# Mutating an antibody against N(4)-acetylcytidine amidohydrolase

The target is N(4)-acetylcytidine amidohydrolase: MHPTKITFFERFEPIILSGDKTITIRDEAESHYVPGTRVAVHTLETDRWFCDIDIISVTPVNFDELTEEHARQEYLTLDKLKPLIREIYPGIESLYVIEYRLA

The starting Fv, with heavy (HC) and light (LC) chains each numbered sequentially: VH: QVQLVQSGAEVKKPGSSVKVSCKASGYTKTIYTISWVRQAPGQGLEYLGIILSIFGETNYNEKFKGRVTITADKSTSTAYMELSSLRSEDTAVYYCAREDHKGLSTERNEQVWGQGTMVTVSS VL: DVVMTQSPLSLPVTLGQPASISCRSSQSLDDPLGISQLYWFQQRPGQSPRRLIYEASKRDSGVPDRFSGSGSGTDFTLKISRVEAEDVGVYYCMQNKEFPPTFGQGTKLEIK

Structure prediction before any mutation:
């Protein structure tokens, strides 16, 4: 079975809805999304639904291989993206880029 | 054993402020939320607001916006709720509730509540 | 804010008998995938609230299976199949579709 729900921090809701943030970077446990499927997006803080997205791709990446393009797709600078990932996933090396669009 | 311990009961005069603490023990997660909810004597529950551990961002019930401030101190594992310009109708038990998260997983964890802090506002 | 209305407000029940609590919201709590953002809490006398049910029908960890939630849209029900002495307390529904979360008035369950 594939996942049907995904969470984001509430602060990212406006930039997800505007289409400025088009990827999310997750660890292996949160990487089992299936391209071509639709998932419901909820805030992590209160589990409030706010939109649906279609999963486009799931691509492995190492932390040291993150680029300015990944940061742009996250609507962040690289010098902010990398510390954020370290705070969410302390000590992480293996990540997955999940690309999506608003449904 | 995971638990939340709140500061003790307070008696306040109208127009003053109160700051309630909520200390966590037994927790290891870096991503968590602390919600604050109150209950006036003999009445139901009312949501005040929430803080997310990462970013320190808050969201407040508009009814209390401008009077409530929620903060967290990661070094002491303690969250705070401060309510200003107190009125008699603010007399209530104030609860904190915490939910830990594994990254951004959709898995729901059990929500843990503090024991409550009675705040009495009287002249 | 979404208004949550519970009935009854007082519910005396004979030990071992079923109990049913109704909750109605001022607007639909369903997301587009049909998942209802409705929660149930139990508050035993002198204790903090405890989450029982999330997403209208899903039991939280450690909640006995005699508790069940149902409903969708604006109309929801919490049922206890056989009331035990430990079930005495006040039960609240809460919506989480729109911030801030809002609670019903509460239903006080007592053994008669």
């Amino acid at each position: 079975m594939h996942p049907t729900k995904i969470t984001f921090f509430e602060r990212f809701e406006p930039i997800i809805l505007s289409g400025d943030k088009t990827i999310t970077i997750r660890d292996e446990a949160e990487s089992h999304y299936v391209p071509g499927t639709r998932v419901a997006v909820h805030t992590l803080e209160t589990d409030r639904w706010f939109c649906d997205i279609d999963i486009i791709s799931v691509t492995p990446v190492n932390f040291d291989e993150l680029t300015e393009e990944h940061a742009r797709q996250e609507y962040l600078t690289l010098d902010k993206l990398k510390p954020l990932i370290r705070e969410i996933y302390p000590g992480i090396e293996s990540l997955y880029v999940i690309e999506y669009r608003l449904a | 054993q995971v638990q939340l311990v709140q500061s003790g009961a307070e008696v306040k005069k109208p127009g003053s402020s109160v700051k309630v603490s909520c200390k966590a023990s037994g927790y290891t997660k870096t991503i968590y939320t602390i919600s604050w909810v109150r209950q006036a004597p003999g009445q139901g529950l009312e949501y005040l607001g929430i803080i997310l551990s990462i970013f320190g961002e808050t969201n407040y019930n508009e009814k209390f916006k401008g009077r409530v401030t929620i903060t967290a101190d990661k070094s002491t594992s303690t969250a705070y709720m401060e309510l200003s310009s107190l009125r008699s109708e603010d007399t209530a038990v104030y609860y904190c509730a915490r939910e830990d998260h594994k990254g951004l997983s959709t898995e729901r964890n059990e929500q843990v509540w503090g024991q409550g802090t009675m705040v009495t506002v009287s002249s | 804010d979404v208004v949550m209305t519970q009935s009854p407000l007082s519910l005396p029940v004979t030990l071992g008998q079923p109990a049913s609590i109704s909750c109605r919201s001022s607007q639909s709590l369903d997301d587009p995938l049909g998942i209802s953002q409705l929660y149930w809490f139990q508050q035993r006398p002198g204790q903090s609230p405890r989450r029982l049910i999330y997403e209208a029908s899903k039991r939280d960890s450690g909640v006995p299976d005699r508790f069940s939630g149902s409903g969708s849209g604006t109309d929801f029900t919490l049922k206890i199949s056989r009331v035990e002495a430990e079930d005495v307390g006040v039960y609240y529904c809460m919506q989480n579709k729109e911030f801030p979360p809002t609670f019903g008035q509460g239903t006080k369950l007592e053994i008669k």

All structures and outcomes here are computed predictions, untested by experiment.

## 1. HC E57D

Q: What happens when HC E57D shortens an acidic side chain in CDR-H2?

A: The mutant ranks far better than the start and becomes the incumbent. Aspartate keeps the salt bridge to target R11, although it gives up glutamate's packing against that arginine and sits near the like-charged target E45. The shorter acid may suit the spacing better, but the contacts do not explain so large a gain.

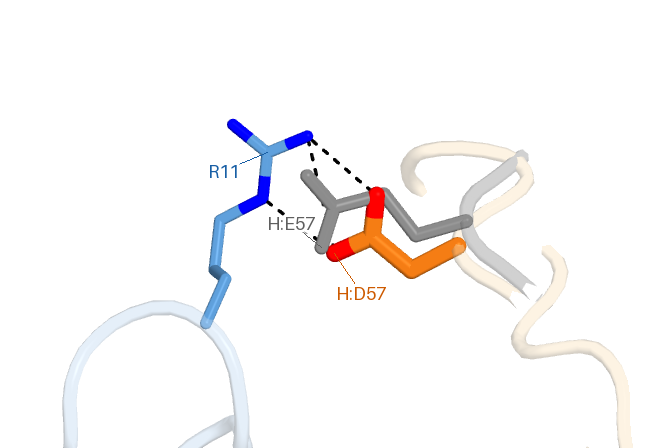
HC E57D beside target R11, with the old side chain gray, the new one orange and the target blue. Each close-up shows one of several predicted models, with close polar atoms joined by dashes; a bond that most other predictions lack is treated as absent in the text.

## 2. LC Q37S/K97F

Q: How does LC Q37S/K97F, spanning CDR-L1 and CDR-L3, fare?

A: It scores above the incumbent, and both mutations carry forward. LC K97 only grazes target R48, whereas phenylalanine rests against target W49. LC S37, like the glutamine before it, hardly reaches target H42 and D47. Trading a positive charge near arginine for an aromatic contact is plausibly useful, though neither mutation is tested alone.

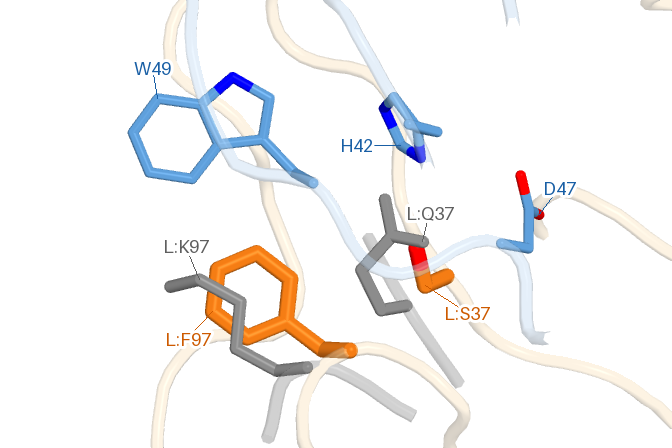
LC Q37S/K97F with target H42, D47 and W49.

## 3. HC D57E

Q: In this background, what does HC D57E do to CDR-H2?

A: It is expected to hurt, so aspartate stays. Glutamate regains its packing on target R11 and avoids the close approach to target E45, yet both acids form the salt bridge. The preference for aspartate thus holds in both backgrounds, perhaps for reasons of geometry.

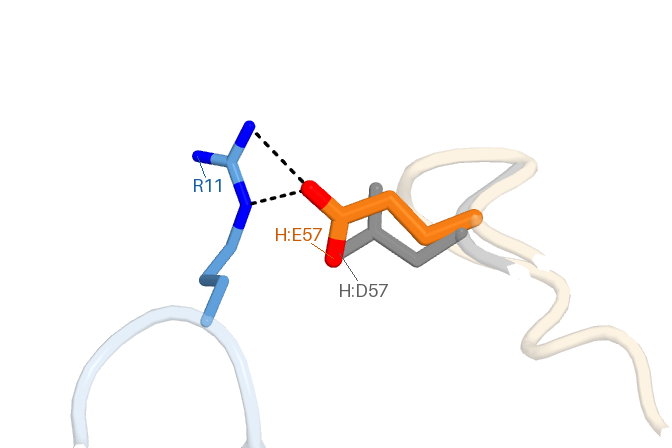
HC D57E next to target R11.

## 4. HC F55D

Q: What if HC F55D replaces a CDR-H2 ring with an acid?

A: This mutant ranks far worse and is dropped. Phenylalanine lies against target F9, R11 and L84. Aspartate keeps only R11, forming a salt bridge to it while HC D57 loses its own. The likely cost is giving up nonpolar contact merely to relocate a charge pair.

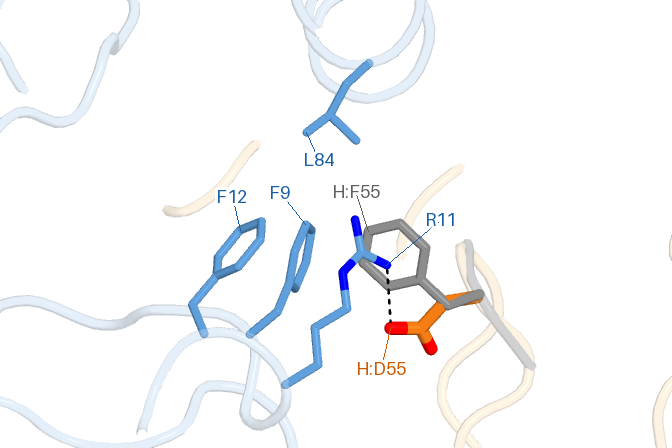
HC F55D among target F9, R11, F12 and L84.

## 5. HC T33R

Q: How does a long, positive side chain in CDR-H1, HC T33R, compare?

A: It scores below the incumbent, which keeps threonine. Both residues touch target E45, and arginine adds hydrogen bonds to the backbone of target L44 and E45. However, HC I50 loses contact with target T46, and HC L104 loses its bond to target R26. The added bulk may unsettle the surrounding fit.

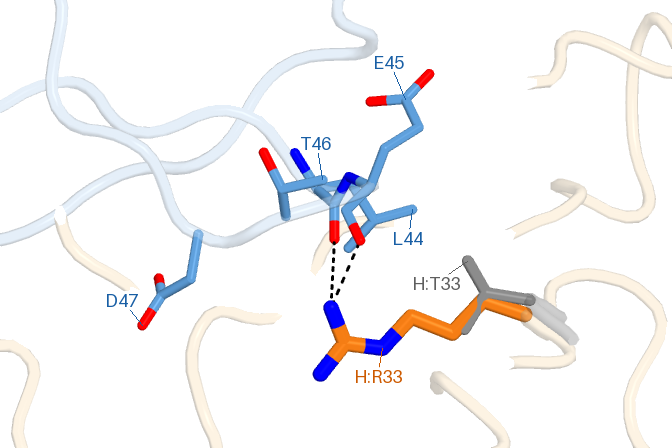
HC T33R alongside target L44, E45, T46 and D47.

## 6. HC T33S/F55V

Q: What follows when HC T33S/F55V shrinks residues in CDR-H1 and CDR-H2?

A: The pair is expected to hurt greatly and is discarded. Serine retains little of threonine's contact with target E45, while valine reaches target R11 but no longer F9 or L84. HC I31 also parts from target F9. Loss of the ring is a reasonable suspect, given HC F55D, but serine may share the blame.

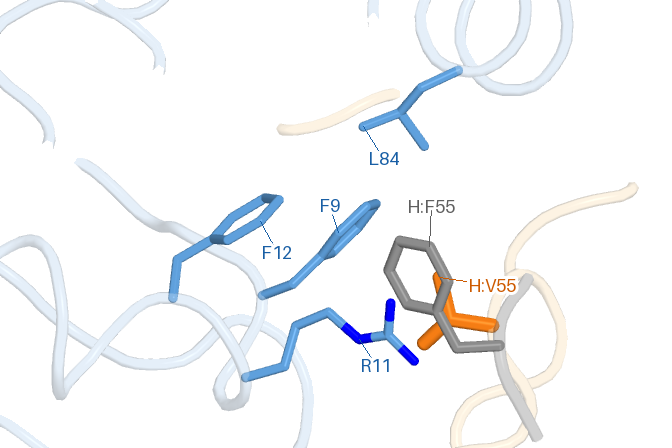
HC F55V with target F9, R11, F12 and L84.

## 7. LC N96T

Q: Where does LC N96T, a polar swap in CDR-L3, rank?

A: It ranks better and becomes the incumbent. Asparagine touches target T46 and hydrogen-bonds to its backbone; threonine bonds to the backbone of both T46 and D47. LC S37 also gains a bond to the target D47 backbone. The compact hydroxyl side chain seems to seat the light chain more snugly against this loop.

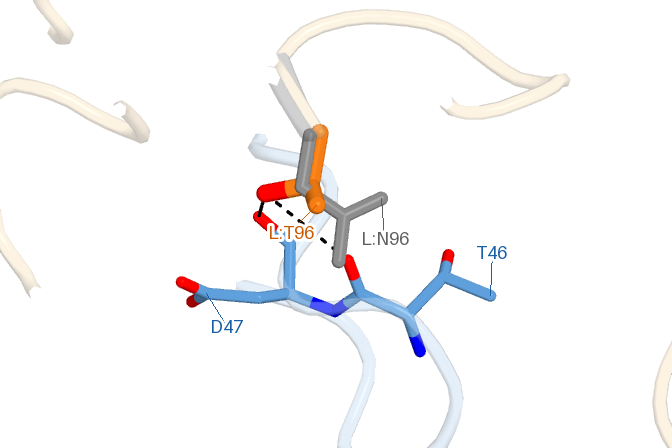
LC N96T beside target T46 and D47.

## 8. HC T106H

Q: What does HC T106H bring to CDR-H3?

A: The ranking is about the same, and threonine stays. Histidine preserves the packing on target K5, I6 and T7, and adds hydrogen bonds to the target's K5 backbone, E30 and Y33. Such bonds may only repay the cost of taking polar groups out of water.

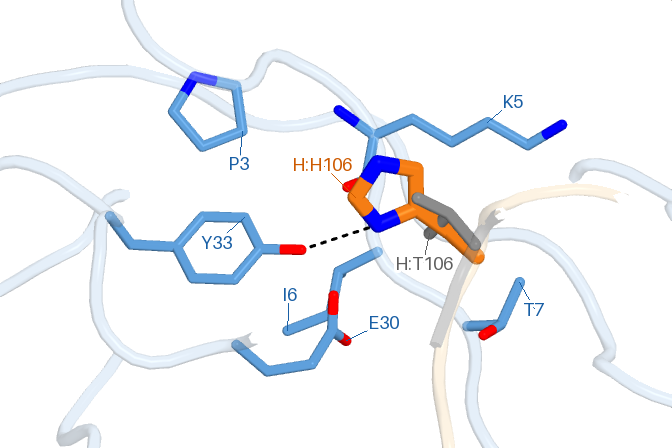
HC T106H with target K5, I6, T7, E30 and Y33.

## 9. HC T106S/LC D31S

Q: How do serines in CDR-H3 and CDR-L1, HC T106S/LC D31S, perform together?

A: They score roughly level with the incumbent, and neither is kept. HC S106 holds threonine's contacts and bonds through its backbone to target T7. LC S31 still meets target W49 but loses aspartate's contacts with target A40 and H42, including the hydrogen bond to H42. The effects could cancel, or both could be small.

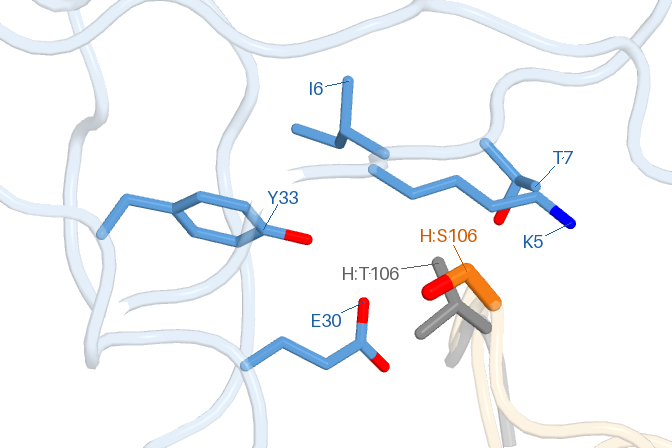
HC T106S near target K5, I6 and T7.

## 10. HC I54V

Q: Does trimming a carbon from CDR-H2 with HC I54V matter?

A: Little change is expected, so isoleucine remains. Valine still lies against target F9 and E87 but falls short of I88, while HC L104 picks up target L44. The contact from this position to target I88 appears dispensable.

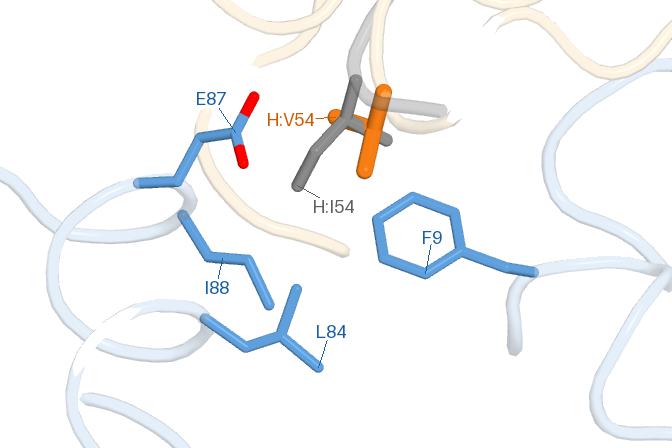
HC I54V facing target F9, L84, E87 and I88.

## 11. HC T106S

Q: What does HC T106S do by itself in CDR-H3?

A: It ranks alongside the incumbent and is not adopted. Serine keeps target K5 and T7, loses I6, and again bonds through its backbone to T7. Since this mutation is about neutral alone, LC D31S probably has little effect in mutant 9.

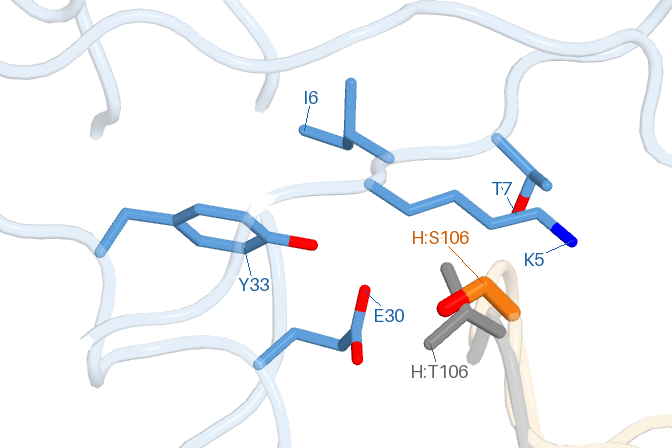
HC T106S with target K5, I6, T7, E30 and Y33.

## 12. HC L52Q

Q: What if HC L52Q puts an amide into CDR-H2?

A: It is expected neither to help nor to hurt, and leucine stays. Glutamine covers target F9 and E45 as leucine does, adding a hydrogen bond to E45. A flexible polar residue apparently suits this border between ring and charge about equally well.

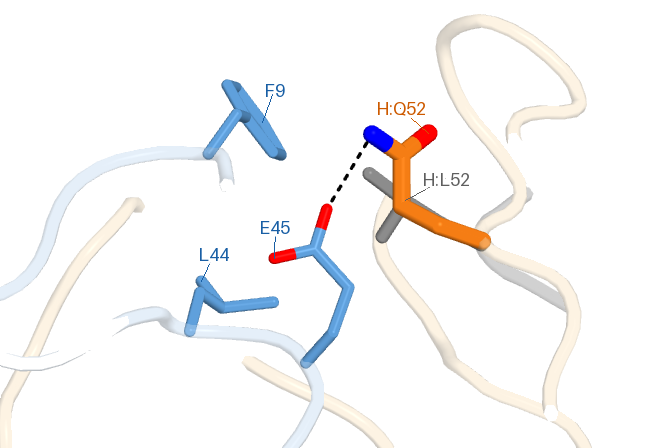
HC L52Q beside target F9, L44 and E45.

## 13. HC L52Y/LC F99Q

Q: How does HC L52Y/LC F99Q, adding a ring to CDR-H2 and removing one from CDR-L3, turn out?

A: It scores far below the incumbent and is set aside. Tyrosine keeps leucine's partners and adds target L44, while LC Q99 meets target R48 in place of phenylalanine's partner, T46. HC I31, T33 and I50 lose their packing on target F9, E45 and T46, respectively. Crowding by tyrosine, loss of the phenylalanine, or both could be responsible.

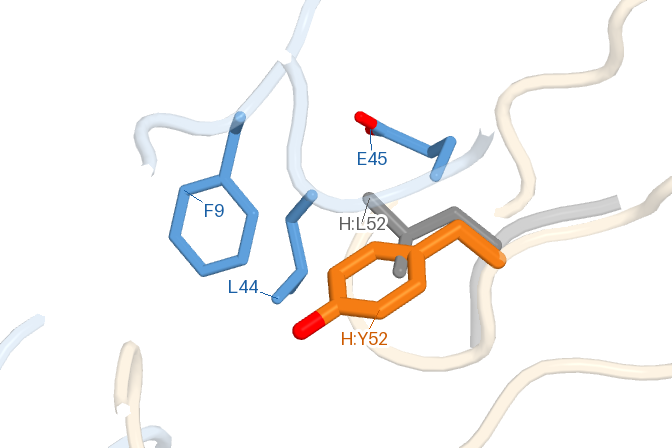
HC L52Y with target F9, L44 and E45.

## 14. HC L104A

Q: What comes of cutting back a CDR-H3 leucine with HC L104A?

A: The mutant ranks about even, leaving the incumbent in place. Alanine loses target F9 but still touches R26, and its backbone hydrogen bond moves from target T7 to R26. HC S105 and T106 form new bonds to target T7, which may compensate.

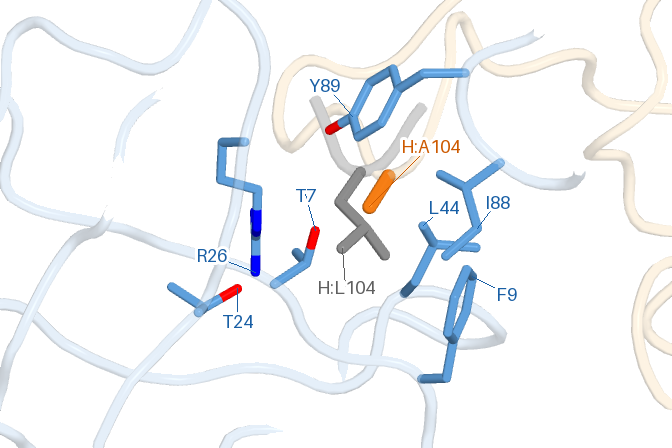
HC L104A among target T7, F9, R26 and L44.

## 15. HC N59H

Q: How does HC N59H in CDR-H2 compare?

A: It scores much the same, so asparagine is retained. Histidine exchanges a hydrogen bond to target E10 for one to E45 and rests against both. Meanwhile HC T33 loses target E45, and LC T96 loses its bond to the target D47 backbone, possibly offsetting any gain.

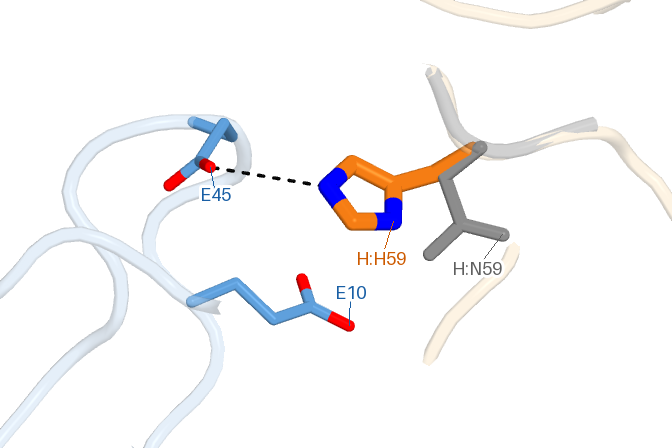
HC N59H near target E10 and E45.

## 16. HC I54L

Q: Does moving a side-chain branch in CDR-H2 with HC I54L make a difference?

A: The ranking hardly moves, and the mutation is not kept. Like valine, leucine holds target F9 and E87 while losing I88. The exact aliphatic shape seems unimportant here.

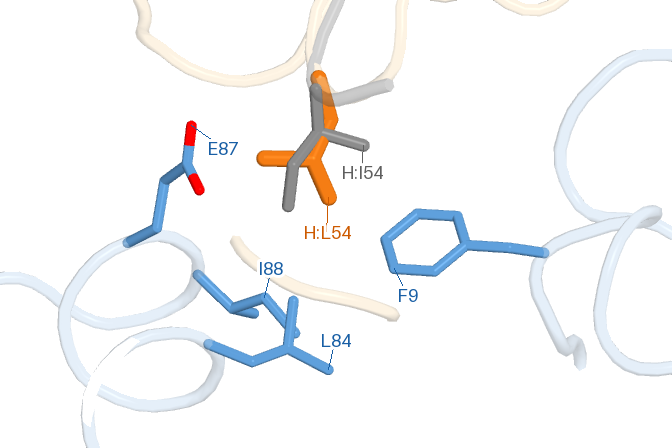
HC I54L with target F9, L84, E87 and I88.

## What this target wants from a binder

The best design is mutant 7, carrying HC E57D and LC Q37S/N96T/K97F. It ranks far better than the start, and its interface is predicted with confidence.

Its sequence is: VH: QVQLVQSGAEVKKPGSSVKVSCKASGYTKTIYTISWVRQAPGQGLEYLGIILSIFGDTNYNEKFKGRVTITADKSTSTAYMELSSLRSEDTAVYYCAREDHKGLSTERNEQVWGQGTMVTVSS VL: DVVMTQSPLSLPVTLGQPASISCRSSQSLDDPLGISSLYWFQQRPGQSPRRLIYEASKRDSGVPDRFSGSGSGTDFTLKISRVEAEDVGVYYCMQTFEFPPTFGQGTKLEIK

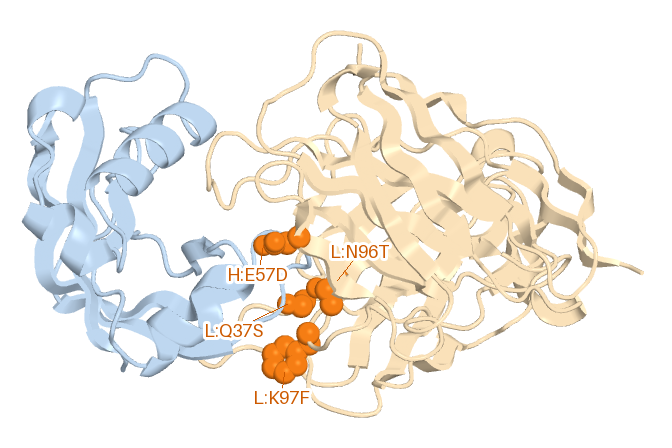
The final complex, with the target pale blue, the binder pale orange and side chains that differ from the start as orange spheres.

The predictions favor nonpolar cover over target F9 and the helical residues L84 and I88, supplied by HC I31, L52, I54 and F55. Phenylalanine is preferred at HC 55, whereas HC 54 accepts valine or leucine and HC 52 tolerates glutamine. Beside this patch, target R11 is best paired with aspartate at HC 57.

Along target residues 44 to 49, the models favor compact hydroxyl side chains and well-placed rings. HC T33 touches target E45, LC T96 and S37 bond to the loop's backbone, and LC F97 and F99 rest on target W49 and T46. Of these light-chain choices, only T96 is tested alone.

The predictions argue against a small or acidic residue at HC 55, glutamate at HC 57, arginine at HC 33 and the HC L52Y/LC F99Q combination. HC 59, 104 and 106 tolerate the replacements tried, and new hydrogen bonds there bring no clear gain in predicted binding.